The target is NADPH azoreductase.

Target sequence: MRSQVIAFAGSLRKGSYNRCLIENSKRLAPEGMEFEHVFLDDVPLYNTDVETEKFPEAVVRLKEQIRAADGVLMAVPEHNFSFSAVLKNVTEWLSRPPRENSVLENKPVILQSASTSWSGGLRAQLQLHQTLNYFPVRLMRFPEVCVGNCATKFDDTGILIDEPTVKRIQTQLESFQQFMRGEG

Starting binder sequence: PSAEALAAAEAATREFIAQVKEAYENGDEELMSDAWQSFDDKIFDLYLDDPILELAYRNARAAALQFVETGDAEEFEKEALGVFKDPDLQ

The predicted pose of the binder on its target:
Amino acid sequence: MRSQVIAFAGSLRKGSYNRCLIENSKRLAPEGMEFEHVFLDDVPLYNTDVETEKFPEAVVRLKEQIRAADGVLMAVPEHNFSFSAVLKNVTEWLSRPPRENSVLENKPVILQSASTSWSGGLRAQLQLHQTLNYFPVRLMRFPEVCVGNCATKFDDTGILIDEPTVKRIQTQLESFQQFMRGEG
Amino acid sequence: PSAEALAAAEAATREFIAQVKEAYENGDEELMSDAWQSFDDKIFDLYLDDPILELAYRNARAAALQFVETGDAEEFEKEALGVFKDPDLQ
């Protein structure tokens, strides 16, 4: 049986290494796991007045994609020792409206991060755990994918060339495939 | 985990602590990066799917992040090595 993963990066920058992580995960995924890379460019800043007047179509679409998916991959940029404003914003929208429409409640989730610093975005991932506990998601925490010194690990077309990182991603995705089936 | 795996994890953690402290004291970003990569490689290859060793791995990395912010080497060692000194986890 095939698994569908919805993936998005908390970056609007086209050259983001975190978007590259998603594209590499699509390439490295085990057989039967399929990715849809969703871009957050059309998600407005969360505002109760906006929600009340007209719920954004981009958010409605994303919620339906997540509801139908077996799991979610979030690629987490680190800014100021935390996760990005883009990612925080989408998590606020995904909690709306409250109660019966949480598409993330018990949804299998994995995280990846790429950073030019040596810690690879670990601080951002740790802070995001608390936000994700709100839903709560069903977070698969191991193996962790925090790609440090990331500028040296991708070629100039965005393909991951660091073999230890490739192996770690492949292992994470294989584990996630089992985790989404309730096996892991 | 086996006694052998636990001893290997403790040895890797102690090496990580020493390398991070040296990198911090000397402002050596390359050594810091190498220490993190080496620790990740050792733990990932040896201890996949062991929740006690996974906890040790996570604690050591979190303690290192705190250490580089505070300079508190005694707290770094305490937090990173705590799993190995807890008899209830063995």
């Amino acid at each position: 049986m095939r698994s569908q993963v919805i993936a998005f990066a908390g970056s609007l920058r086209k050259g983001s290494y975190n978007r590259c992580l998603i594209e590499n995960s699509k390439r490295l995924a085990p057989e039967g796991m399929e990715f849809e890379h969703v871009f957050l460019d059309d998600v407005p800043l969360y505002n109760t007045d906006v929600e009340t007047e007209k719920f954004p179509e981009a958010v409605v679409r994303l919620k339906e994609q997540i509801r139908a998916a077996d799991g979610v991959l979030m690629a987490v940029p680190e800014h100021n020792f935390s996760f990005s404003a883009v990612l925080k914003n989408v998590t606020e929208w995904l909690s709306r409206p409250p109660r019966e429409n949480s598409v993330l409640e018990n949804k299998p989730v994995i995280l990846q991060s790429a950073s030019t610093s040596w810690s690879g975005g670990l601080r951002a991932q740790l802070q995001l755990h608390q936000t994700l506990n709100y839903f709560p998601v069903r977070l698969m925490r191991f193996p962790e994918v925090c790609v440090g010194n990331c500028a040296t690990k991708f070629d100039d077309t965005g393909i991951l060339i660091d073999e230890p990182t490739v192996k770690r991603i492949q292992t994470q995705l294989e584990s996630f495939q089992q985790f989404m089936r309730g096996e892991g | 985990p086996s006694a052998e795996a636990l001893a290997a994890a403790e040895a890797a953690t102690r090496e990580f602590i020493a390398q991070v402290k040296e990198a911090y004291e000397n402002g050596d970003e390359e050594l810091m990066s190498d220490a993190w990569q080496s620790f990740d490689d050792k733990i990932f290859d040896l201890y996949l799917d062991d929740p006690i060793l996974e906890l040790a791995y996570r604690n050591a990395r979190a303690a290192a992040l705190q250490f580089v912010e505070t300079g508190d080497a005694e707290e770094f060692e305490k937090e990173a090595l705590g799993v190995f000194k807890d008899p209830d986890l063995q």

All structures and outcomes described here are computed predictions, and none has been measured in an experiment.

The first mutant carries E54Q, in helix 3 of the binder, and its predicted binding is much stronger than that of the starting design. Both glutamate and glutamine rest against the target's F142, so the mutation removes a charge while keeping the contact. A neutral amide probably costs less to shield from water beside an aromatic ring than a carboxylate does. Nearby, the binder's R58 comes to lie against the target's E144, and its R61 moves close to the target's R168. This mutant becomes the incumbent, the design on which further mutations are made and against which they are judged.

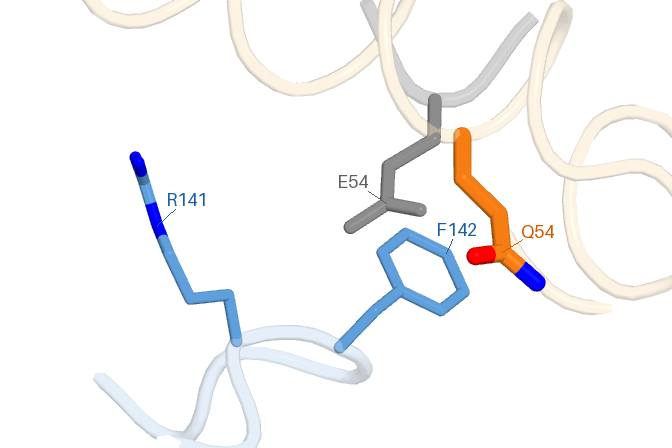
E54Q beside the target's R141 and F142, with the old side chain in gray, the new one in orange and target residues in blue. The close-ups each come from a single predicted structure, whose polar contacts are dashed; the text counts only contacts that most of the models share.

Q54R, at the same position, is predicted to weaken binding greatly. Arginine still touches the target's F142, but the binder's L48 and Y57 both leave that ring, while its Y47 moves onto the target's F142 and P143. Since glutamine outperforms both an acid and a base here, the site seems to prefer an uncharged side chain, although arginine's length may also matter. Q54 stays.

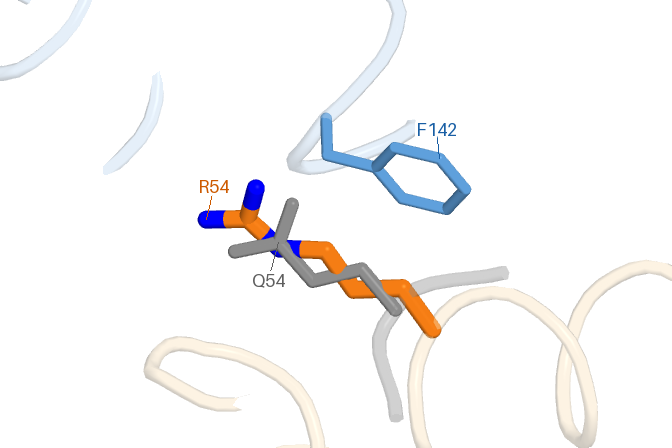
Q54R next to the target's F142.

With R61V, also in helix 3, predicted binding is far weaker. The incumbent's R61 forms a salt bridge with the target's E144, at the price of sitting near the target's positively charged R168. Valine escapes that repulsion and makes a hydrophobic contact with the target's L122, but it cannot pair with E144. The salt bridge appears to be worth much more than what replaces it, and the arginine is retained.

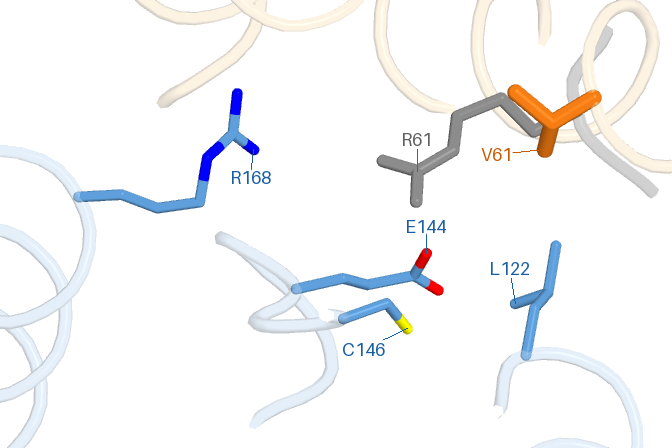
R61V among the target's L122, E144, C146 and R168.

In helix 2, F44I is predicted to weaken binding. The phenylalanine ring lies across K167, R168 and T171 on a target helix, whereas isoleucine reaches only R168. The hydrogen bond from the binder's E29 to the target's W118 also disappears. Both side chains are hydrophobic, so the difference probably comes from the reach and flat face of the ring. The incumbent keeps F44.

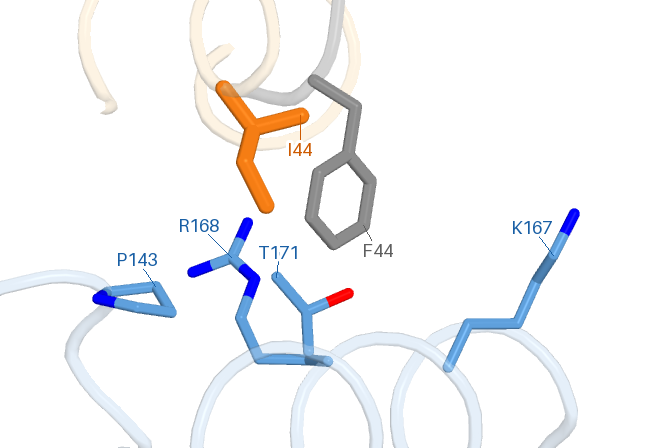
F44I with the target's P143, K167, R168 and T171.

The next mutant combines W36H in helix 2 with L65Q in helix 3, and predicted binding is much weaker. In the incumbent, W36 nestles against the target's W118, S119 and L122 and donates a hydrogen bond to the W118 backbone, while L65 covers the target's W118, L122 and R123. The mutant cannot be placed reliably on the target, so its contacts are unknown. Making both residues more polar plausibly undermines their shared hydrophobic patch, but the effects cannot be separated. Neither mutation is kept.

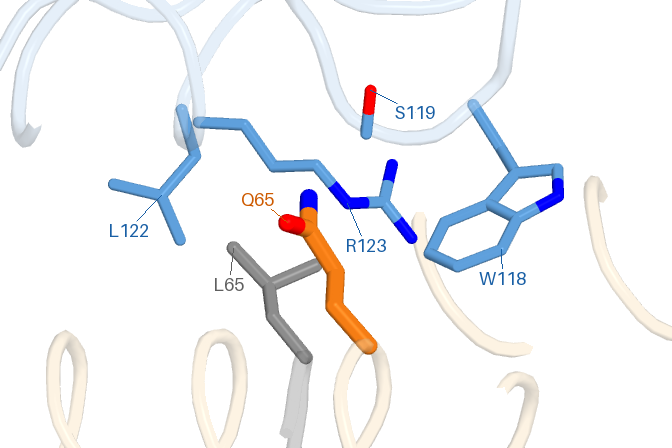
L65Q with the target's W118, S119, L122 and R123.

Q37R, in helix 2, gives weaker predicted binding. The glutamine hydrogen-bonds to the target's K153, and arginine replaces that bond with a positive charge close to the lysine's own. Repulsion is the simplest explanation, though contacts also shift elsewhere, including the loss of the bond between the binder's E29 and the target's W118. The incumbent is unchanged.

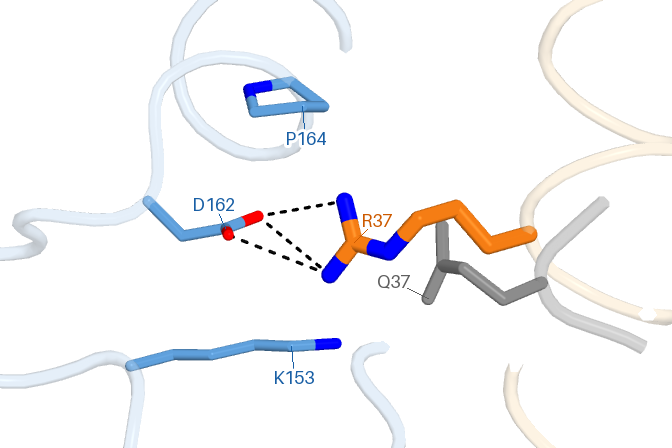
Q37R near the target's K153, D162 and P164.

L65Y, in helix 3, is predicted to weaken binding by a wide margin. Leucine fits among the target's W118, L122 and R123, but with tyrosine there is no dependable model of the complex from which to read new contacts. One possibility is that the larger, rigid ring and its hydroxyl do not fit a space that leucine fills well. L65 remains in place.

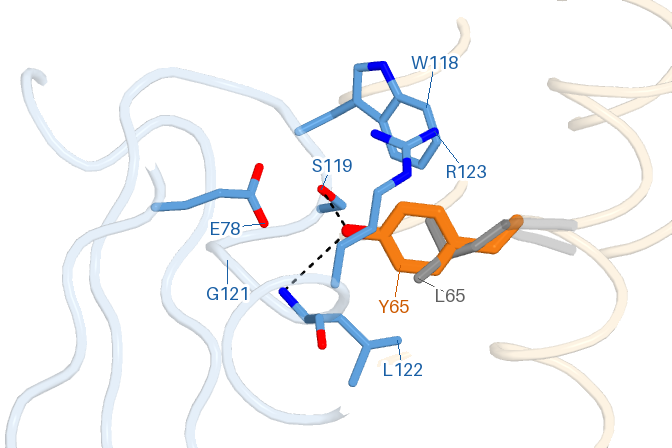
L65Y with the target's E78, W118, S119, G121, L122 and R123.

F44Y, in helix 2, leaves predicted binding about the same. Tyrosine preserves the ring's contacts with the target's K167, R168 and T171 and adds hydrogen bonding to both the side chain and the backbone of R168. Meanwhile, the binder's Q37 loses its hydrogen bond to the target's K153. The gains and losses may cancel, or the new bonds may merely replace bonds to water. Either ring seems acceptable, and the incumbent keeps phenylalanine.

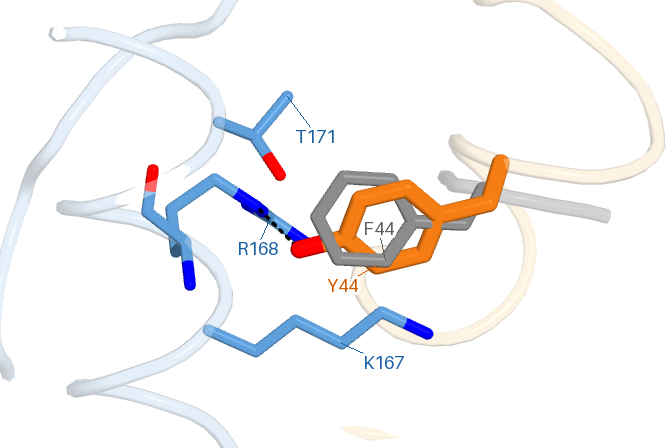
F44Y against the target's K167, R168 and T171.

The charge reversal R58E, in helix 3, is predicted to weaken binding. R58 lies against the target's R141 and E144 despite sharing R141's charge, and glutamate turns that pairing into a salt bridge with R141. However, the contact with E144 goes, and the target's R168 switches its salt bridge from the binder's D40 to its D41. The binder's L48 also leaves the target's F142. The local charges alone do not explain the result, which may reflect this wider rearrangement. R58 is retained.

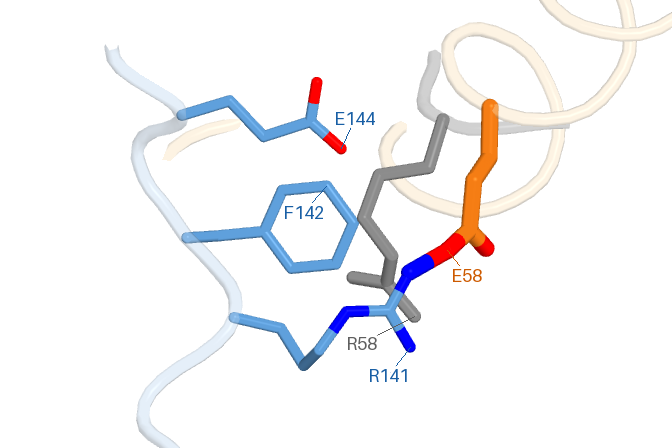
R58E beside the target's R141, F142 and E144.

For S33I, in helix 2, predicted binding is weaker. Serine hydrogen-bonds to N149 in a target loop, while isoleucine can only lean against it. The hydrogen bonds from the binder's E29 to the target's W118 and from its D40 to the target's R168 are lost as well. A bulky, branched hydrocarbon probably suits this polar spot poorly and may disturb how the helix sits. The mutation is dropped.

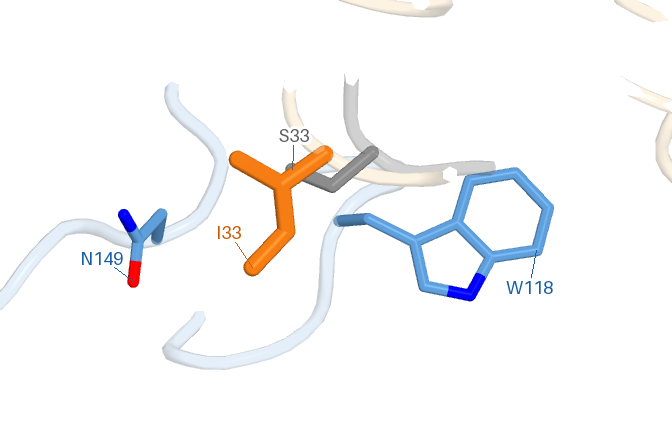
S33I with the target's W118 and N149.

Pairing F44E in helix 2 with R61W in helix 3 is predicted to weaken binding severely. The mutations remove the ring that covers the target's K167, R168 and T171, along with the arginine that pairs with the target's E144. Glutamate might look like a match for those basic residues, but the modelled complex is too uncertain to show what either new side chain does. This mutant alone cannot apportion the loss, and the incumbent stands.

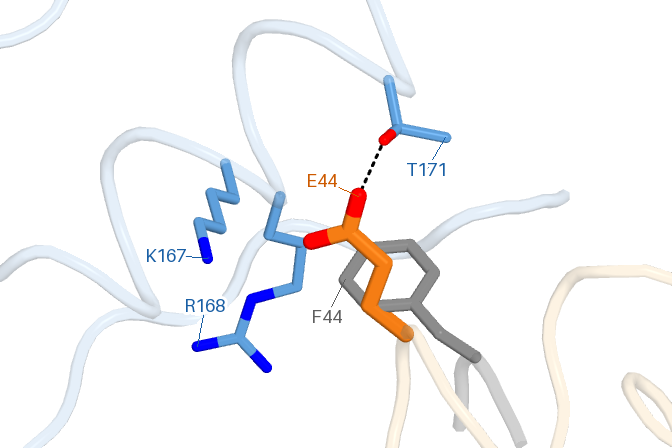
F44E near the target's K167, R168 and T171.

W36V and D41F, both in helix 2, together make predicted binding far weaker. Valine still touches the target's W118 but loses tryptophan's hydrogen bond to that residue's backbone and its contacts with the target's S119 and L122. D41 only grazes the target's P164, and phenylalanine there finds no lasting partner. The binder shifts on the target, and its E29, Q37 and D40 lose their hydrogen bonds across the interface. Removing the large indole is a plausible cause, although D41F may contribute. Both mutations are discarded.

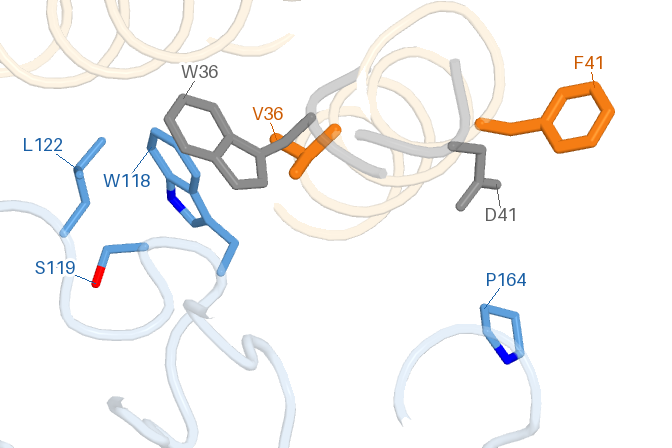
W36V and D41F with the target's W118, S119, L122 and P164.

A mutant with I43E in helix 2 and R61H in helix 3 has much weaker predicted binding. I43 sits against the target's F142, P143 and R168, and glutamate trades that packing for a salt bridge with R168, which in turn loses its bridge to the binder's D40. Histidine at position 61 touches the target's L122 but does not pair with its E144. The new salt bridge may therefore only displace an existing one while other useful contacts are lost. Neither mutation can be blamed alone, and neither is carried forward.

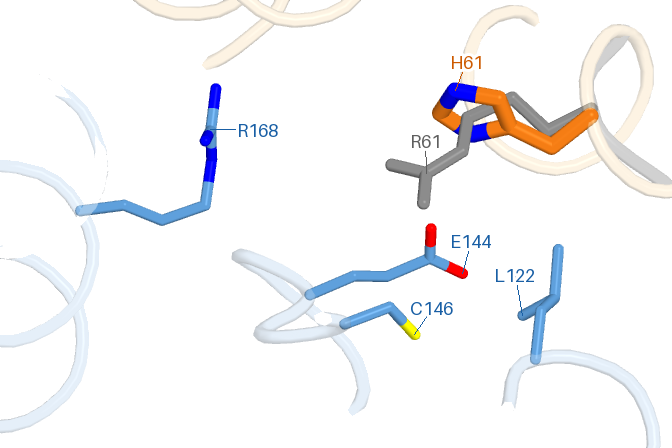
R61H among the target's L122, E144, C146 and R168.

A62V, in helix 3, is predicted to strengthen binding. Alanine and valine both make only glancing contact with the target's L126, so the direct contacts do not account for the gain. Elsewhere, the binder's Y47 settles onto the target's F142 and P143, and its F44 reaches P143. Some contacts lapse, including the hydrogen bond from the binder's S33 to the target's N149. The extra bulk may adjust how the helices sit, though similar shifts also occur in mutants that fare worse. A62V joins E54Q in the incumbent.

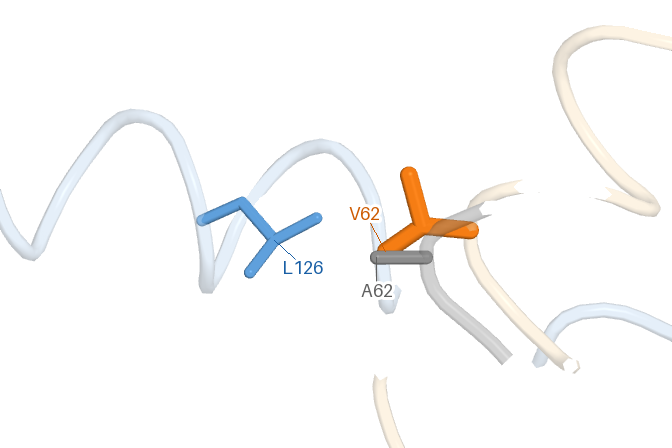
A62V beside the target's L126.

On this background, W36Y in helix 2 gives weaker predicted binding. Tryptophan spans the target's W118, S119 and L122, whereas tyrosine contacts only W118. An aromatic ring is apparently not sufficient here, and the broader indole seems necessary to cover the whole patch. W36 stays.

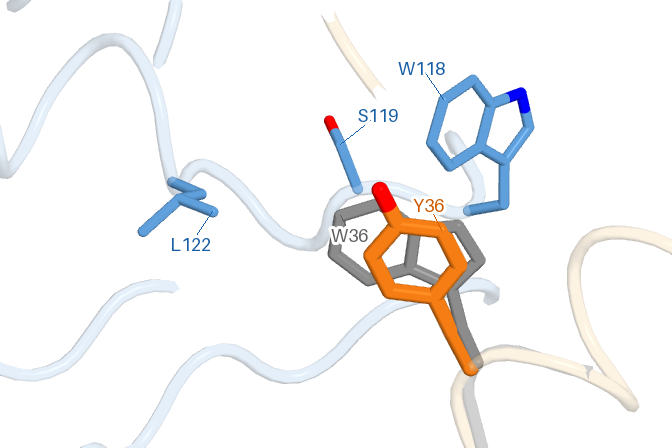
W36Y with the target's W118, S119 and L122.

L65T, in helix 3, is predicted to weaken binding. Threonine keeps contact with the target's R123 and adds a backbone hydrogen bond with it, but no longer reaches the target's W118 and L122. The polar bond probably fails to repay the lost hydrophobic packing. Taken with L65Y, this suggests that the site favors a medium-sized, nonpolar side chain, and the incumbent keeps its leucine.

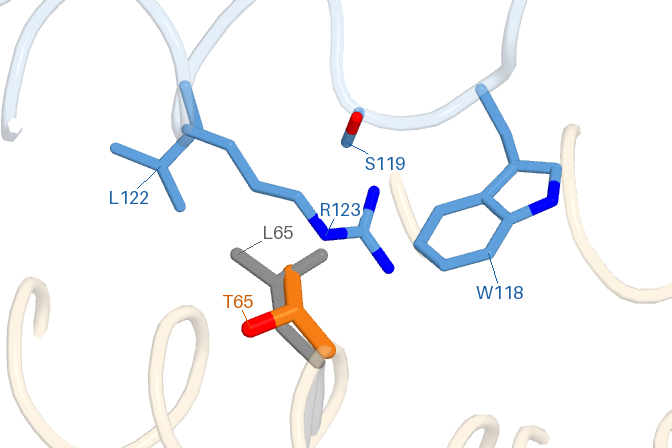
L65T with the target's W118, S119, L122 and R123.

With Q37E in helix 2 and Q66R in helix 3, predicted binding is stronger. At position 37, the hydrogen bond to the target's K153 becomes a salt bridge, while neither glutamine nor arginine at position 66 makes a persistent contact with the target. The new charge pair is an appealing explanation and agrees with the opposite outcome for Q37R. However, Q37E is not tested alone, and an indirect effect of Q66R cannot be excluded. Both mutations enter the incumbent.

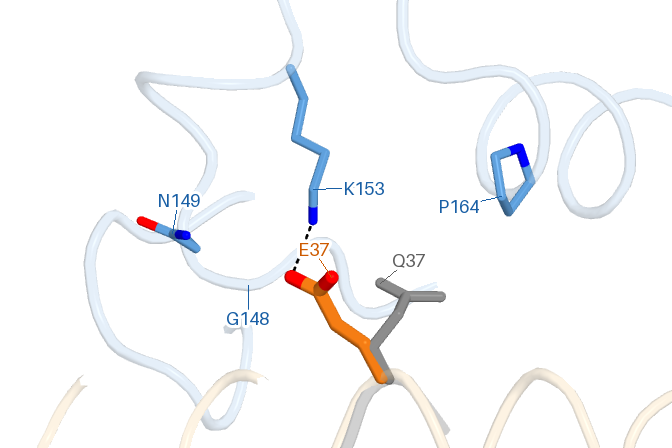
Q37E near the target's G148, N149, K153 and P164.

R61W, this time as a single mutation in helix 3, is predicted to weaken binding greatly. Tryptophan keeps arginine's contact with the target's L122 and extends to its C146, but gives up the salt bridge with its E144. The binder's Y47 also loses a hydrogen bond to the E144 backbone, and its D41 loses a salt bridge with the target's R168. As with valine, hydrophobic contact appears to be a poor substitute for the charge pair. The mutation is not kept.

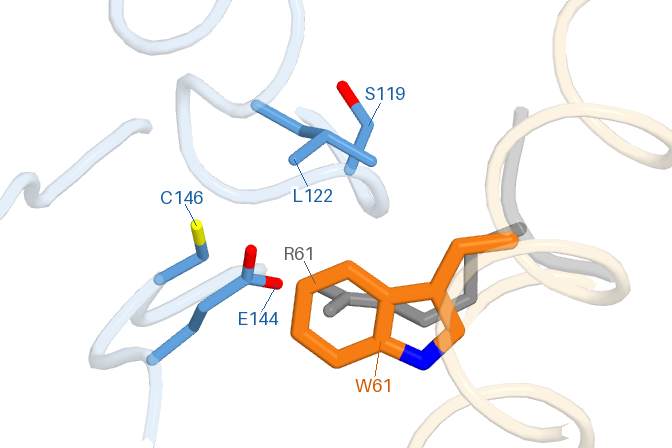
R61W among the target's S119, L122, E144 and C146.

The best design in the series carries E54Q, A62V, Q37E and Q66R. Its predicted binding is much stronger than that of the starting design, and its interface is modelled with confidence.

Final binder sequence: PSAEALAAAEAATREFIAQVKEAYENGDEELMSDAWESFDDKIFDLYLDDPILQLAYRNARVAALRFVETGDAEEFEKEALGVFKDPDLQ

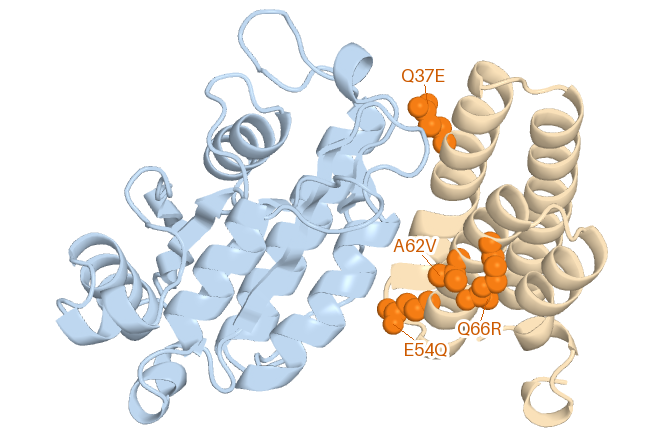
The whole final complex, with the target in pale blue, the binder in pale orange and the side chains that differ from the start as orange spheres.

The predictions favor a binder whose helices 2 and 3 cover the target's hydrophobic patches with closely fitted side chains. Around the target's W118 and L122, that means tryptophan at binder position 36 and leucine at 65, flanked by the binder's M32 and V68. Position 44 does best with an aromatic ring, either phenylalanine or tyrosine, across the target's K167, R168 and T171. Beside the target's F142, neutral glutamine is preferred at position 54. Valine is favored over alanine at 62, probably for indirect reasons.

Among the charged contacts, the predictions most clearly favor arginine at binder position 61, paired with the target's E144. They also favor glutamate at 37 opposite the target's K153, at least when accompanied by arginine at 66. In the final model, the binder's D41, D45 and E69 form further salt bridges with the target's R168, K167 and R123, respectively.

The binder changes to avoid, on these predictions, are replacing R61, shrinking W36, removing the ring at 44, and putting a polar or oversized residue at 65. A charge at 54, a positive charge at 37 and a bulky hydrophobic residue at 33 are also disfavored. So is glutamate in place of R58, where an attractive new salt bridge comes with weaker predicted binding overall.